The target is a DUF3081 domain-containing protein from Gammaproteobacteria.

Target sequence: MSLSQHLFVFNHVLSKGKKHDDKYHLDGLTAWHDIDGYTCYLGYRDLVMTLMFHGRFSYEYQDRIVYNDFNSLVMGIFRRLSSNSIVG

Starting nanobody, numbered sequentially along the chain: EVQLVESGGGLVQAGGSLRLSCAASGSISNIFQQRWYRQAPGKQRELVASIFQAGVTVYVDSVKGRFTISRDNAENTLYLQMNSLKPEDTAVYYCWDFDLSEGLAYYWGQGTQVTVSS

A model of the two together, with the target as the first chain:
Amino acid sequence: MSLSQHLFVFNHVLSKGKKHDDKYHLDGLTAWHDIDGYTCYLGYRDLVMTLMFHGRFSYEYQDRIVYNDFNSLVMGIFRRLSSNSIVG
Amino acid sequence: EVQLVESGGGLVQAGGSLRLSCAASGSISNIFQQRWYRQAPGKQRELVASIFQAGVTVYVDSVKGRFTISRDNAENTLYLQMNSLKPEDTAVYYCWDFDLSEGLAYYWGQGTQVTVSS
């Protein structure tokens, strides 16, 4: 799963998510950015993916199950939006 | 390759307005984020405003309520509407684009001068 696919899902959460406490929430995902919009974040439970302006990223999590669920959720959203595929 | 070209700068009296444009030469099909920066003489380049593809905007405190960032997707053009201009807004203004197409590329414009006289 590429960084560009994650950024695509980040944009989707910003577009369709409910804003609460300076973060956007959709389908268990949280998207937010720093004060100047330089660094962006995608969160799921205790997992935080940091998206940097150089196209680099990192993950912080404690539980591999959470990481796998996050990847499945993000990929599922990406596939629905990019191909209109419903079955996944 | 994408090139960004700013326009709309100039000399204006304090309290006046200017509209900056940033036109992209080339194909931009999947924008993640666009920004305006400015650099005053002897100072570091600073962020002014940002817009995400979703239309979410971010402004620095010194321009909130006076400046508006916007994008025309049909014209592939980024704008900065600057109202109630102050002498401290004098700077070279740069546009910046982070594009998901073409392998996660970012581009800088060459800049346009804005001078606000008292």

All structures and binding outcomes here are computed predictions, and none is an experimental measurement.

## Design 1

Q: How does the starting binder respond to tyrosine in place of Phe52 and asparagine in place of both Gln53 (CDR2) and Leu100 (CDR3)?

A: The changes are expected to hurt. Tyr52 and Asn100 add hydrogen bonds to target Gly37 and Ser4, respectively. However, the shorter Asn53 loses its bond to target Asn11, and binder Ser50 loses one to the target's Asp36 backbone. These losses may outweigh the gains, and the start remains the current lead.

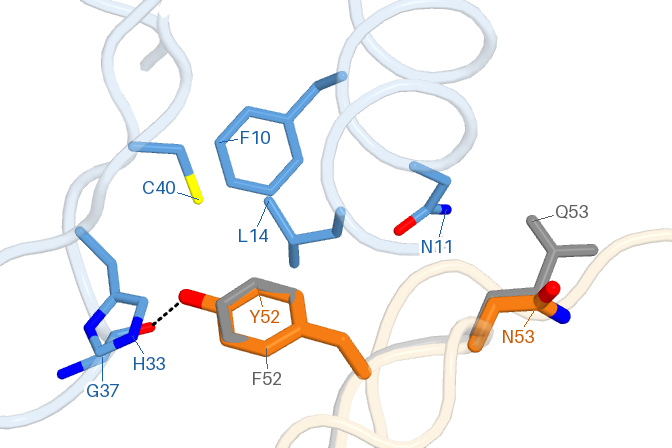
Tyrosine in place of Phe52 and asparagine in place of Gln53 near target Phe10, Asn11 and Gly37, with old side chains gray, new ones orange and target residues blue. Throughout, dashed lines are the polar contacts of just the one model drawn; the discussion ignores those that don't recur across predictions.

## Design 2

Q: What follows from alanine in place of Gln33 and phenylalanine in place of Arg35, both in CDR1?

A: Binding is predicted to be greatly impaired, with no reliable placement for the binder. In the current lead, Gln33 hydrogen-bonds to the target's Gly37 backbone and Arg35 lies against target Tyr38. Neither replacement side chain can donate a hydrogen bond, which may matter beside this loop.

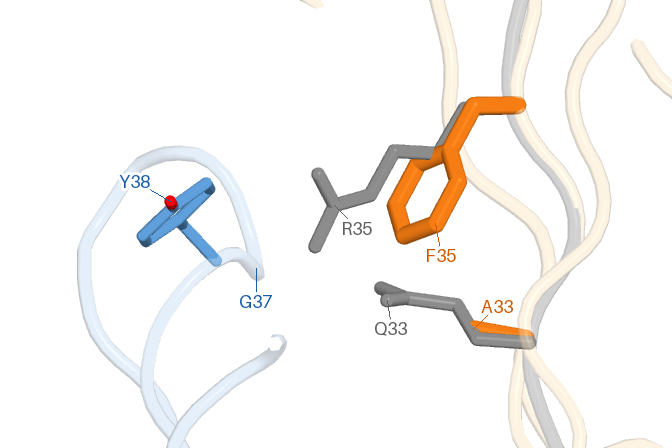
Alanine in place of Gln33 and phenylalanine in place of Arg35, overlaid on the earlier pose near target Gly37 and Tyr38.

## Design 3

Q: What about asparagine in place of both Phe32 and Gln33, with serine in place of Gln53?

A: This design ranks far lower, and its pose is uncertain. Phe32 normally nestles among target Leu7, Phe10, Asn11 and Cys40, a largely nonpolar patch that asparagine would cover poorly. The shorter residues at 33 and 53 may also miss the hydrogen bonds the glutamines make.

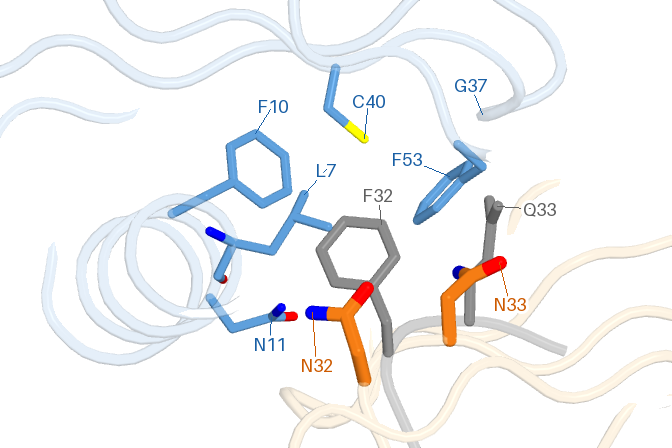
Asparagine in place of Phe32 and Gln33, near target Leu7, Phe10, Gly37 and Cys40.

## Design 4

Q: How does the binder fare with leucine in place of Phe32 and methionine in place of CDR3's Leu104?

A: The pair is computed to be highly unfavorable and yields no dependable complex. Leu104 had rested against target Leu3 and Ser4. Both replacements are hydrophobic, so the patch around Phe32 may need a ring's size and shape, though neither change is tested alone.

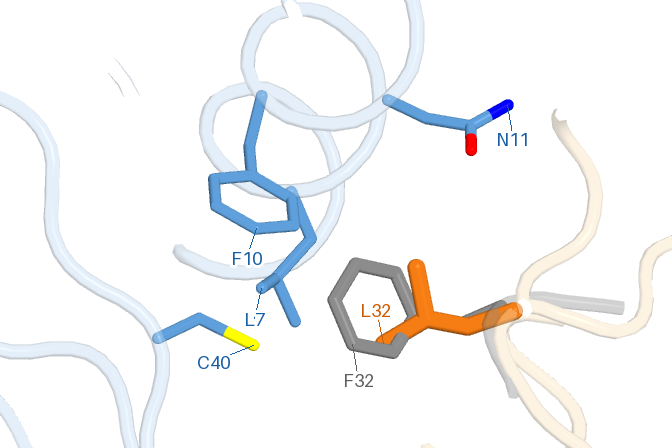
Leucine in place of Phe32, beside target Leu7, Phe10, Asn11 and Cys40.

## Design 5

Q: What does aspartate in place of both Gly103 and Tyr106 do in CDR3?

A: Predicted binding is essentially unchanged, so the current lead stays. Like the glycine, Asp103 finds no lasting partner. Asp106 gives up the tyrosine's contact with target Phe53 and only grazes target His54, suggesting that this ring contributes little.

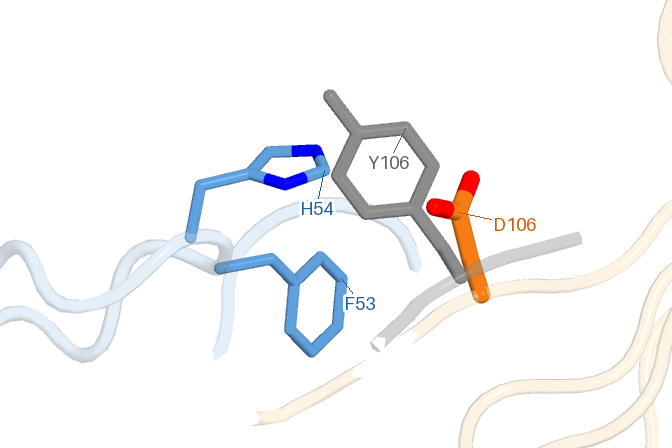
Aspartate in place of Tyr106, near target Phe53 and His54.

## Design 6

Q: What comes of proline in place of Ala54 in CDR2 and tyrosine in place of Trp96 in CDR3?

A: The design ranks higher and becomes the current lead. Pro54 meets the target helix at Asn11 and Ser15, where alanine met Leu14 and Ser15. Target Asn11 now hydrogen-bonds to the binder's Phe32 backbone instead of Gln53. Tyr96 leaves target Phe53 and merely brushes His54. Proline may stiffen CDR2 in a useful shape, but the credit belongs to the pair.

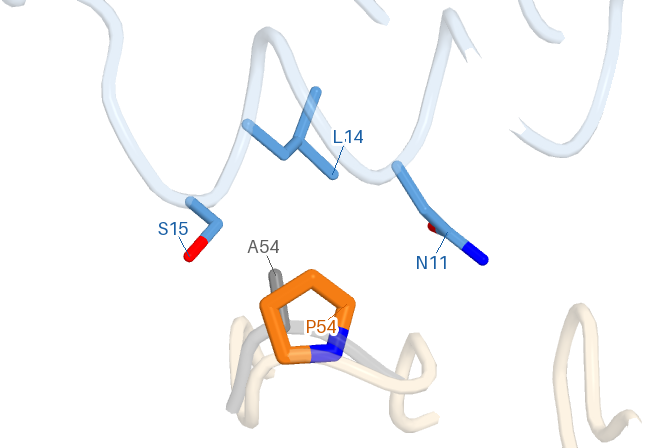
Proline in place of Ala54, beside target Asn11, Leu14 and Ser15.

## Design 7

Q: Where do tyrosine in place of Arg35 and serine in place of Leu100 leave the binder?

A: They are expected to hurt badly, and no trustworthy pose emerges. In the current lead, Arg35 hydrogen-bonds to the target's Tyr38 backbone and touches its Phe53, while Leu100 covers target Ser4, Leu7 and Phe8. Tyrosine lacks arginine's charge and flexibility, and serine offers little nonpolar surface, so either could be responsible.

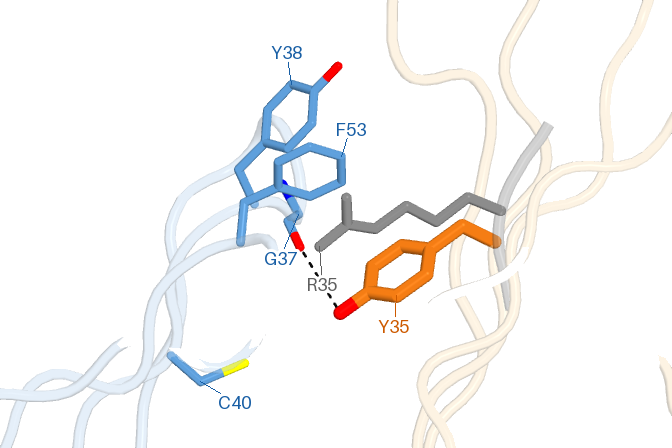
Tyrosine in place of Arg35, near target Gly37, Tyr38 and Phe53.

## Design 8

Q: What is the effect of valine in place of Arg35 and arginine in place of CDR2's Val58?

A: Predicted binding is severely impaired. Val35 makes no sustained contact, and binder Gln33 loses its bond to target Gly37. Arg58 hydrogen-bonds to target His33 but gives up valine's contact with target Asp36. The binder's hold on the loop from Asp36 to Tyr38 appears to loosen.

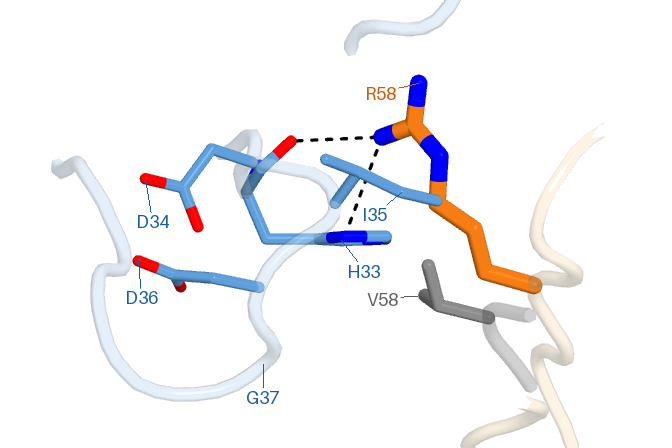
Arginine in place of Val58, beside target His33 through Gly37.

## Design 9

Q: How do asparagine in place of Ile31 (CDR1) and phenylalanine in place of Val56 (CDR2) fare?

A: They rank much lower, leaving the binding arrangement unresolved. Ile31 had only skimmed target Asn11, whereas Val56 fitted against target Leu14 and Tyr24. A phenyl ring may be too bulky there, or losing isoleucine may unsettle CDR1.

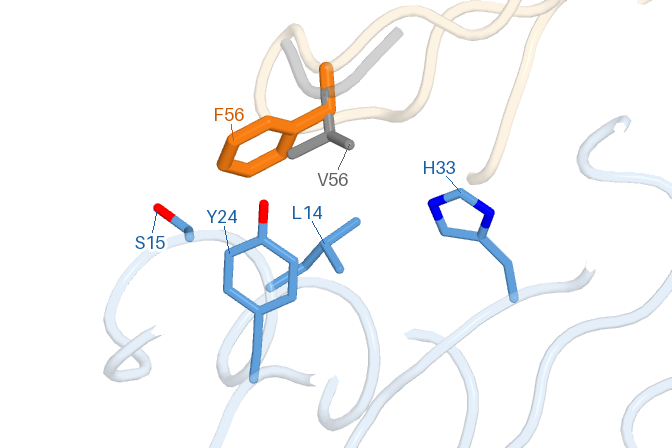
Phenylalanine in place of Val56, near target Leu14 and Tyr24.

## Design 10

Q: What happens with alanine in place of Val58 and tyrosine in place of Leu100?

A: This pair is predicted to improve binding and is carried forward. Ala58 keeps contact with target Asp36 while releasing His33, and binder Tyr59 gains a backbone-to-backbone hydrogen bond with target Ile35. A smaller side chain plausibly lets the two backbones approach. Tyr100 covers the same target Ser4, Leu7 and Phe8 as leucine, with a broader surface.

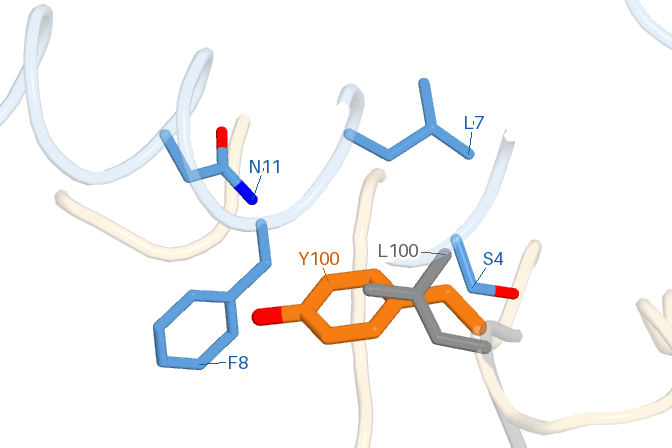
Tyrosine in place of Leu100, against target Ser4, Leu7 and Phe8.

## Design 11

Q: What results from histidine in place of Phe52 and valine in place of CDR3's Phe98?

A: The result is computed to be strongly unfavorable, with no convincing pose. Phe52 had sat among target Phe10, Leu14, His33 and Cys40, and Phe98 against target Leu7. Histidine is smaller and more polar, and valine is much shorter, so both may leave hydrophobic surface poorly covered.

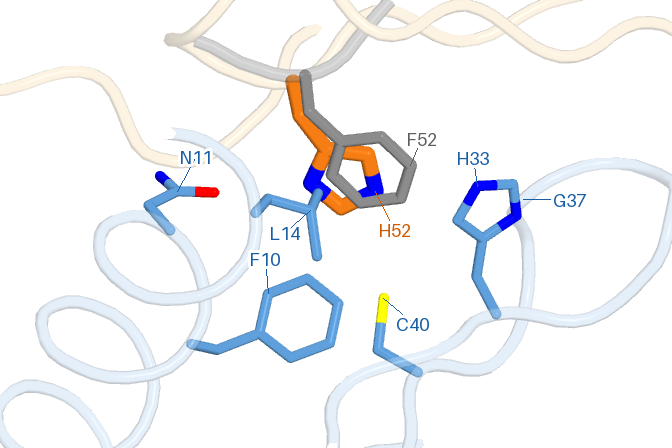
Histidine in place of Phe52, among target Phe10, Leu14, His33 and Cys40.

## Design 12

Q: How does the current lead take valine in place of Gln53 and threonine in place of CDR3's Ser101?

A: The variant ranks lower. Val53 reaches target Asn11, Leu14 and Ser15, but binder Pro54 loses its contacts with that helix, so valine seems to displace its neighbor. Thr101 also lacks the hydrogen bond that serine's backbone made to target Ser4.

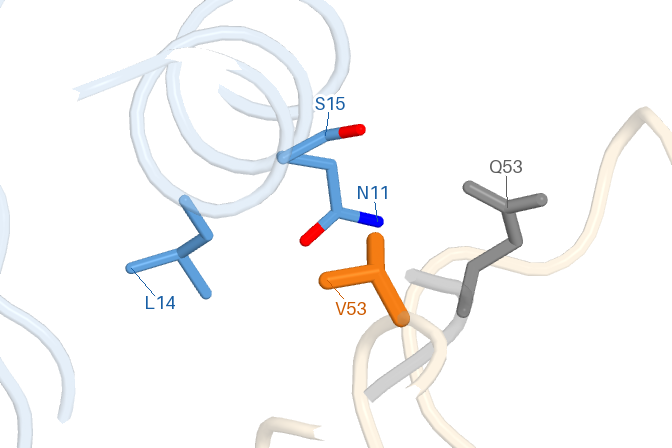
Valine in place of Gln53, beside target Asn11, Leu14 and Ser15.

## Design 13

Q: What about isoleucine in place of Val56, lysine in place of Tyr100 and histidine in place of Tyr106?

A: The ranking hardly moves, and the current lead is kept. Ile56 preserves the contacts with target Leu14 and Tyr24. Lys100 still lies along target Leu7 and Phe8, probably using its hydrocarbon stem, and its backbone bonds to target Ser4. His106 meets target His54 more lightly than tyrosine did.

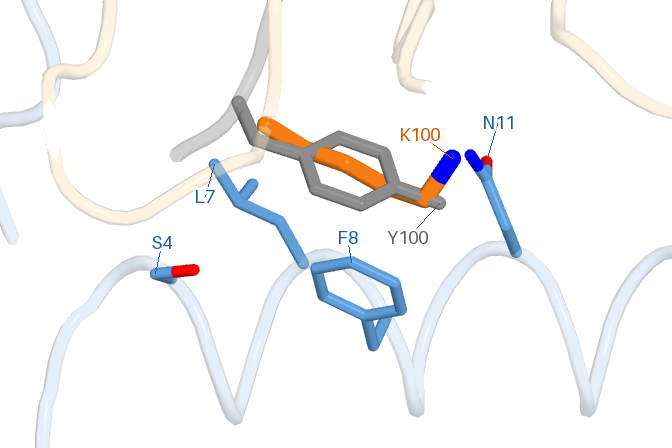
Lysine in place of Tyr100, near target Ser4, Leu7 and Phe8.

## Design 14

Q: What follows from leucine in place of Phe32, with phenylalanine in place of Ala58 and arginine in place of Tyr59 in CDR2?

A: These changes are expected to hurt greatly, and the binder cannot be placed with confidence. Leu32 again removes the ring beside target Leu7 and Phe10. Phe58 may also crowd target Asp36 and disturb the neighboring backbone bond between binder position 59 and target Ile35.

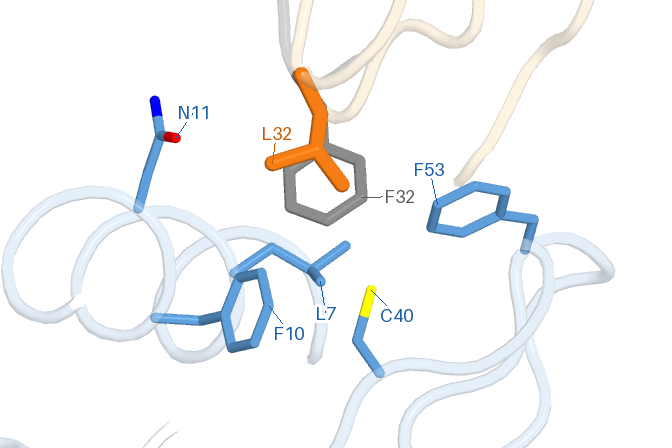
Leucine in place of Phe32, near target Leu7, Phe10 and Cys40.

## Design 15

Q: How does CDR3 respond to leucine in place of Phe98, aspartate in place of Gly103 and methionine in place of Leu104?

A: The combination is computed to be favorable and becomes the current lead. Leu98 switches from target Leu7 to Phe53, while Met104 extends from target Leu3 to Ser4 and Leu7. Where glycine made no lasting contact, Asp103 hydrogen-bonds to target Ser2 and Ser4 and to the backbone of Leu3 and Ser4. A carboxylate suits such a helix start, where amide groups lack partners. Binder Tyr100 also gains a bond to target Asn11.

Asp103 found no partner in design 5, so its role seems to depend on its surroundings. The return of Met104 suggests that Leu32 was the greater problem in design 4.

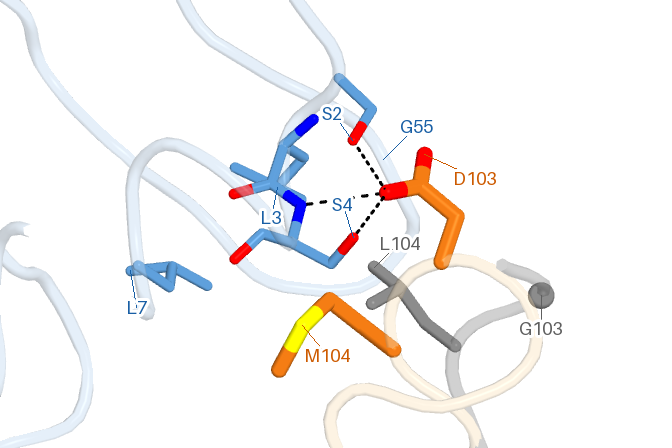
Aspartate in place of Gly103 and methionine in place of Leu104, beside target Ser2, Leu3, Ser4 and Leu7.

## Design 16

Q: What comes of alanine in place of Pro54, valine in place of Ala58 and aspartate in place of CDR3's Glu102?

A: The design ranks far lower, despite new hydrogen bonds from Asp102 to target Ser2 and Ser4, and from Gln53 and the Ala54 backbone to target Asn11. Val58 regains target His33, but binder Phe32 loses its hold on Asn11 and framework Leu47 leaves target Tyr38. Undoing two earlier changes may shift the fit, though the contacts do not fully explain so large a drop.

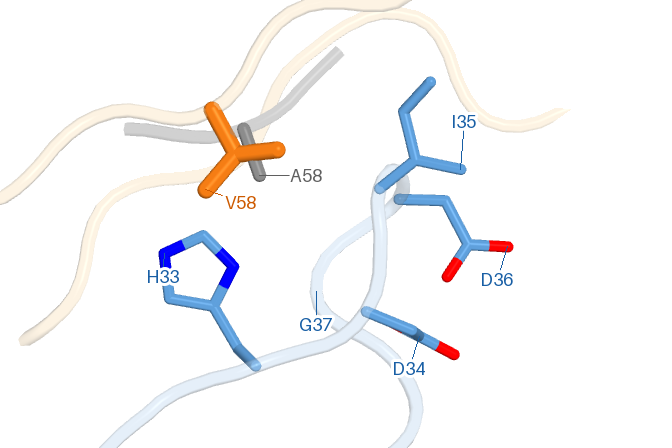
Valine in place of Ala58, near target His33 and Asp36.

## Design 17

Q: What is the effect of leucine in place of Arg35 and phenylalanine in place of Tyr96?

A: The pair is predicted to impair binding sharply. Arg35 had touched target Tyr38 and Tyr96 had brushed target Phe53, but neither replacement stays in contact. Binder Leu47 also loses Tyr38, and Asp103 loses its bonds to the target backbone, hinting that the disturbance spreads across the interface.

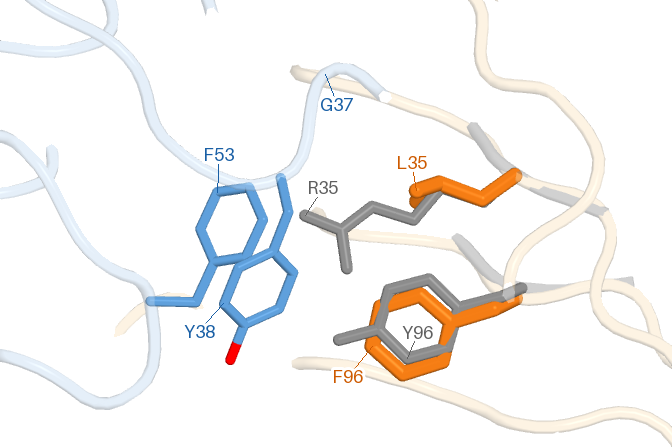
Leucine in place of Arg35 and phenylalanine in place of Tyr96, near target Tyr38 and Phe53.

## What the predictions favor

Design 15 is the best overall, ranking far above the start with a confidently modelled interface. It carries Pro54, Ala58, Tyr96, Leu98, Tyr100, Asp103 and Met104.

Final sequence: EVQLVESGGGLVQAGGSLRLSCAASGSISNIFQQRWYRQAPGKQRELVASIFQPGVTAYVDSVKGRFTISRDNAENTLYLQMNSLKPEDTAVYYCYDLDYSEDMAYYWGQGTQVTVSS

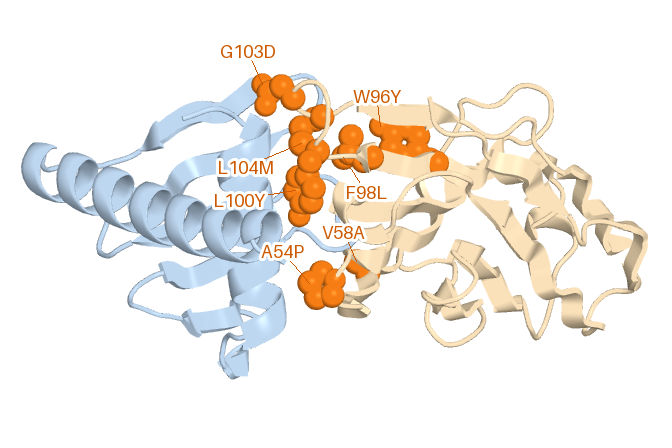
The final complex, with the target pale blue, the binder pale orange and side chains that differ from the start as orange spheres.

Because every design combines changes, these preferences are inferences. The predictions favor phenylalanine at binder positions 32 and 52, covering the target's patch of Leu7, Phe10, Leu14 and Cys40. Along the target helix, they favor proline at 54, valine or isoleucine at 56, and a side chain with ample nonpolar surface at 100. The helix's start suits Asp103 accompanied by Leu98 and Met104.

Against the target loop from Ile35 to Tyr38, they favor keeping Gln33, Arg35 and Ser50, with a small residue at 58 beside the backbone bond from Tyr59. Binder position 106 appears tolerant.

The changes to avoid are replacing Arg35, shrinking the rings at 32 or 52, adding bulk at 58, and putting a ring at 56 or a short polar residue at 100. Extra hydrogen bonds are not predicted to help reliably when they come at the cost of established contacts.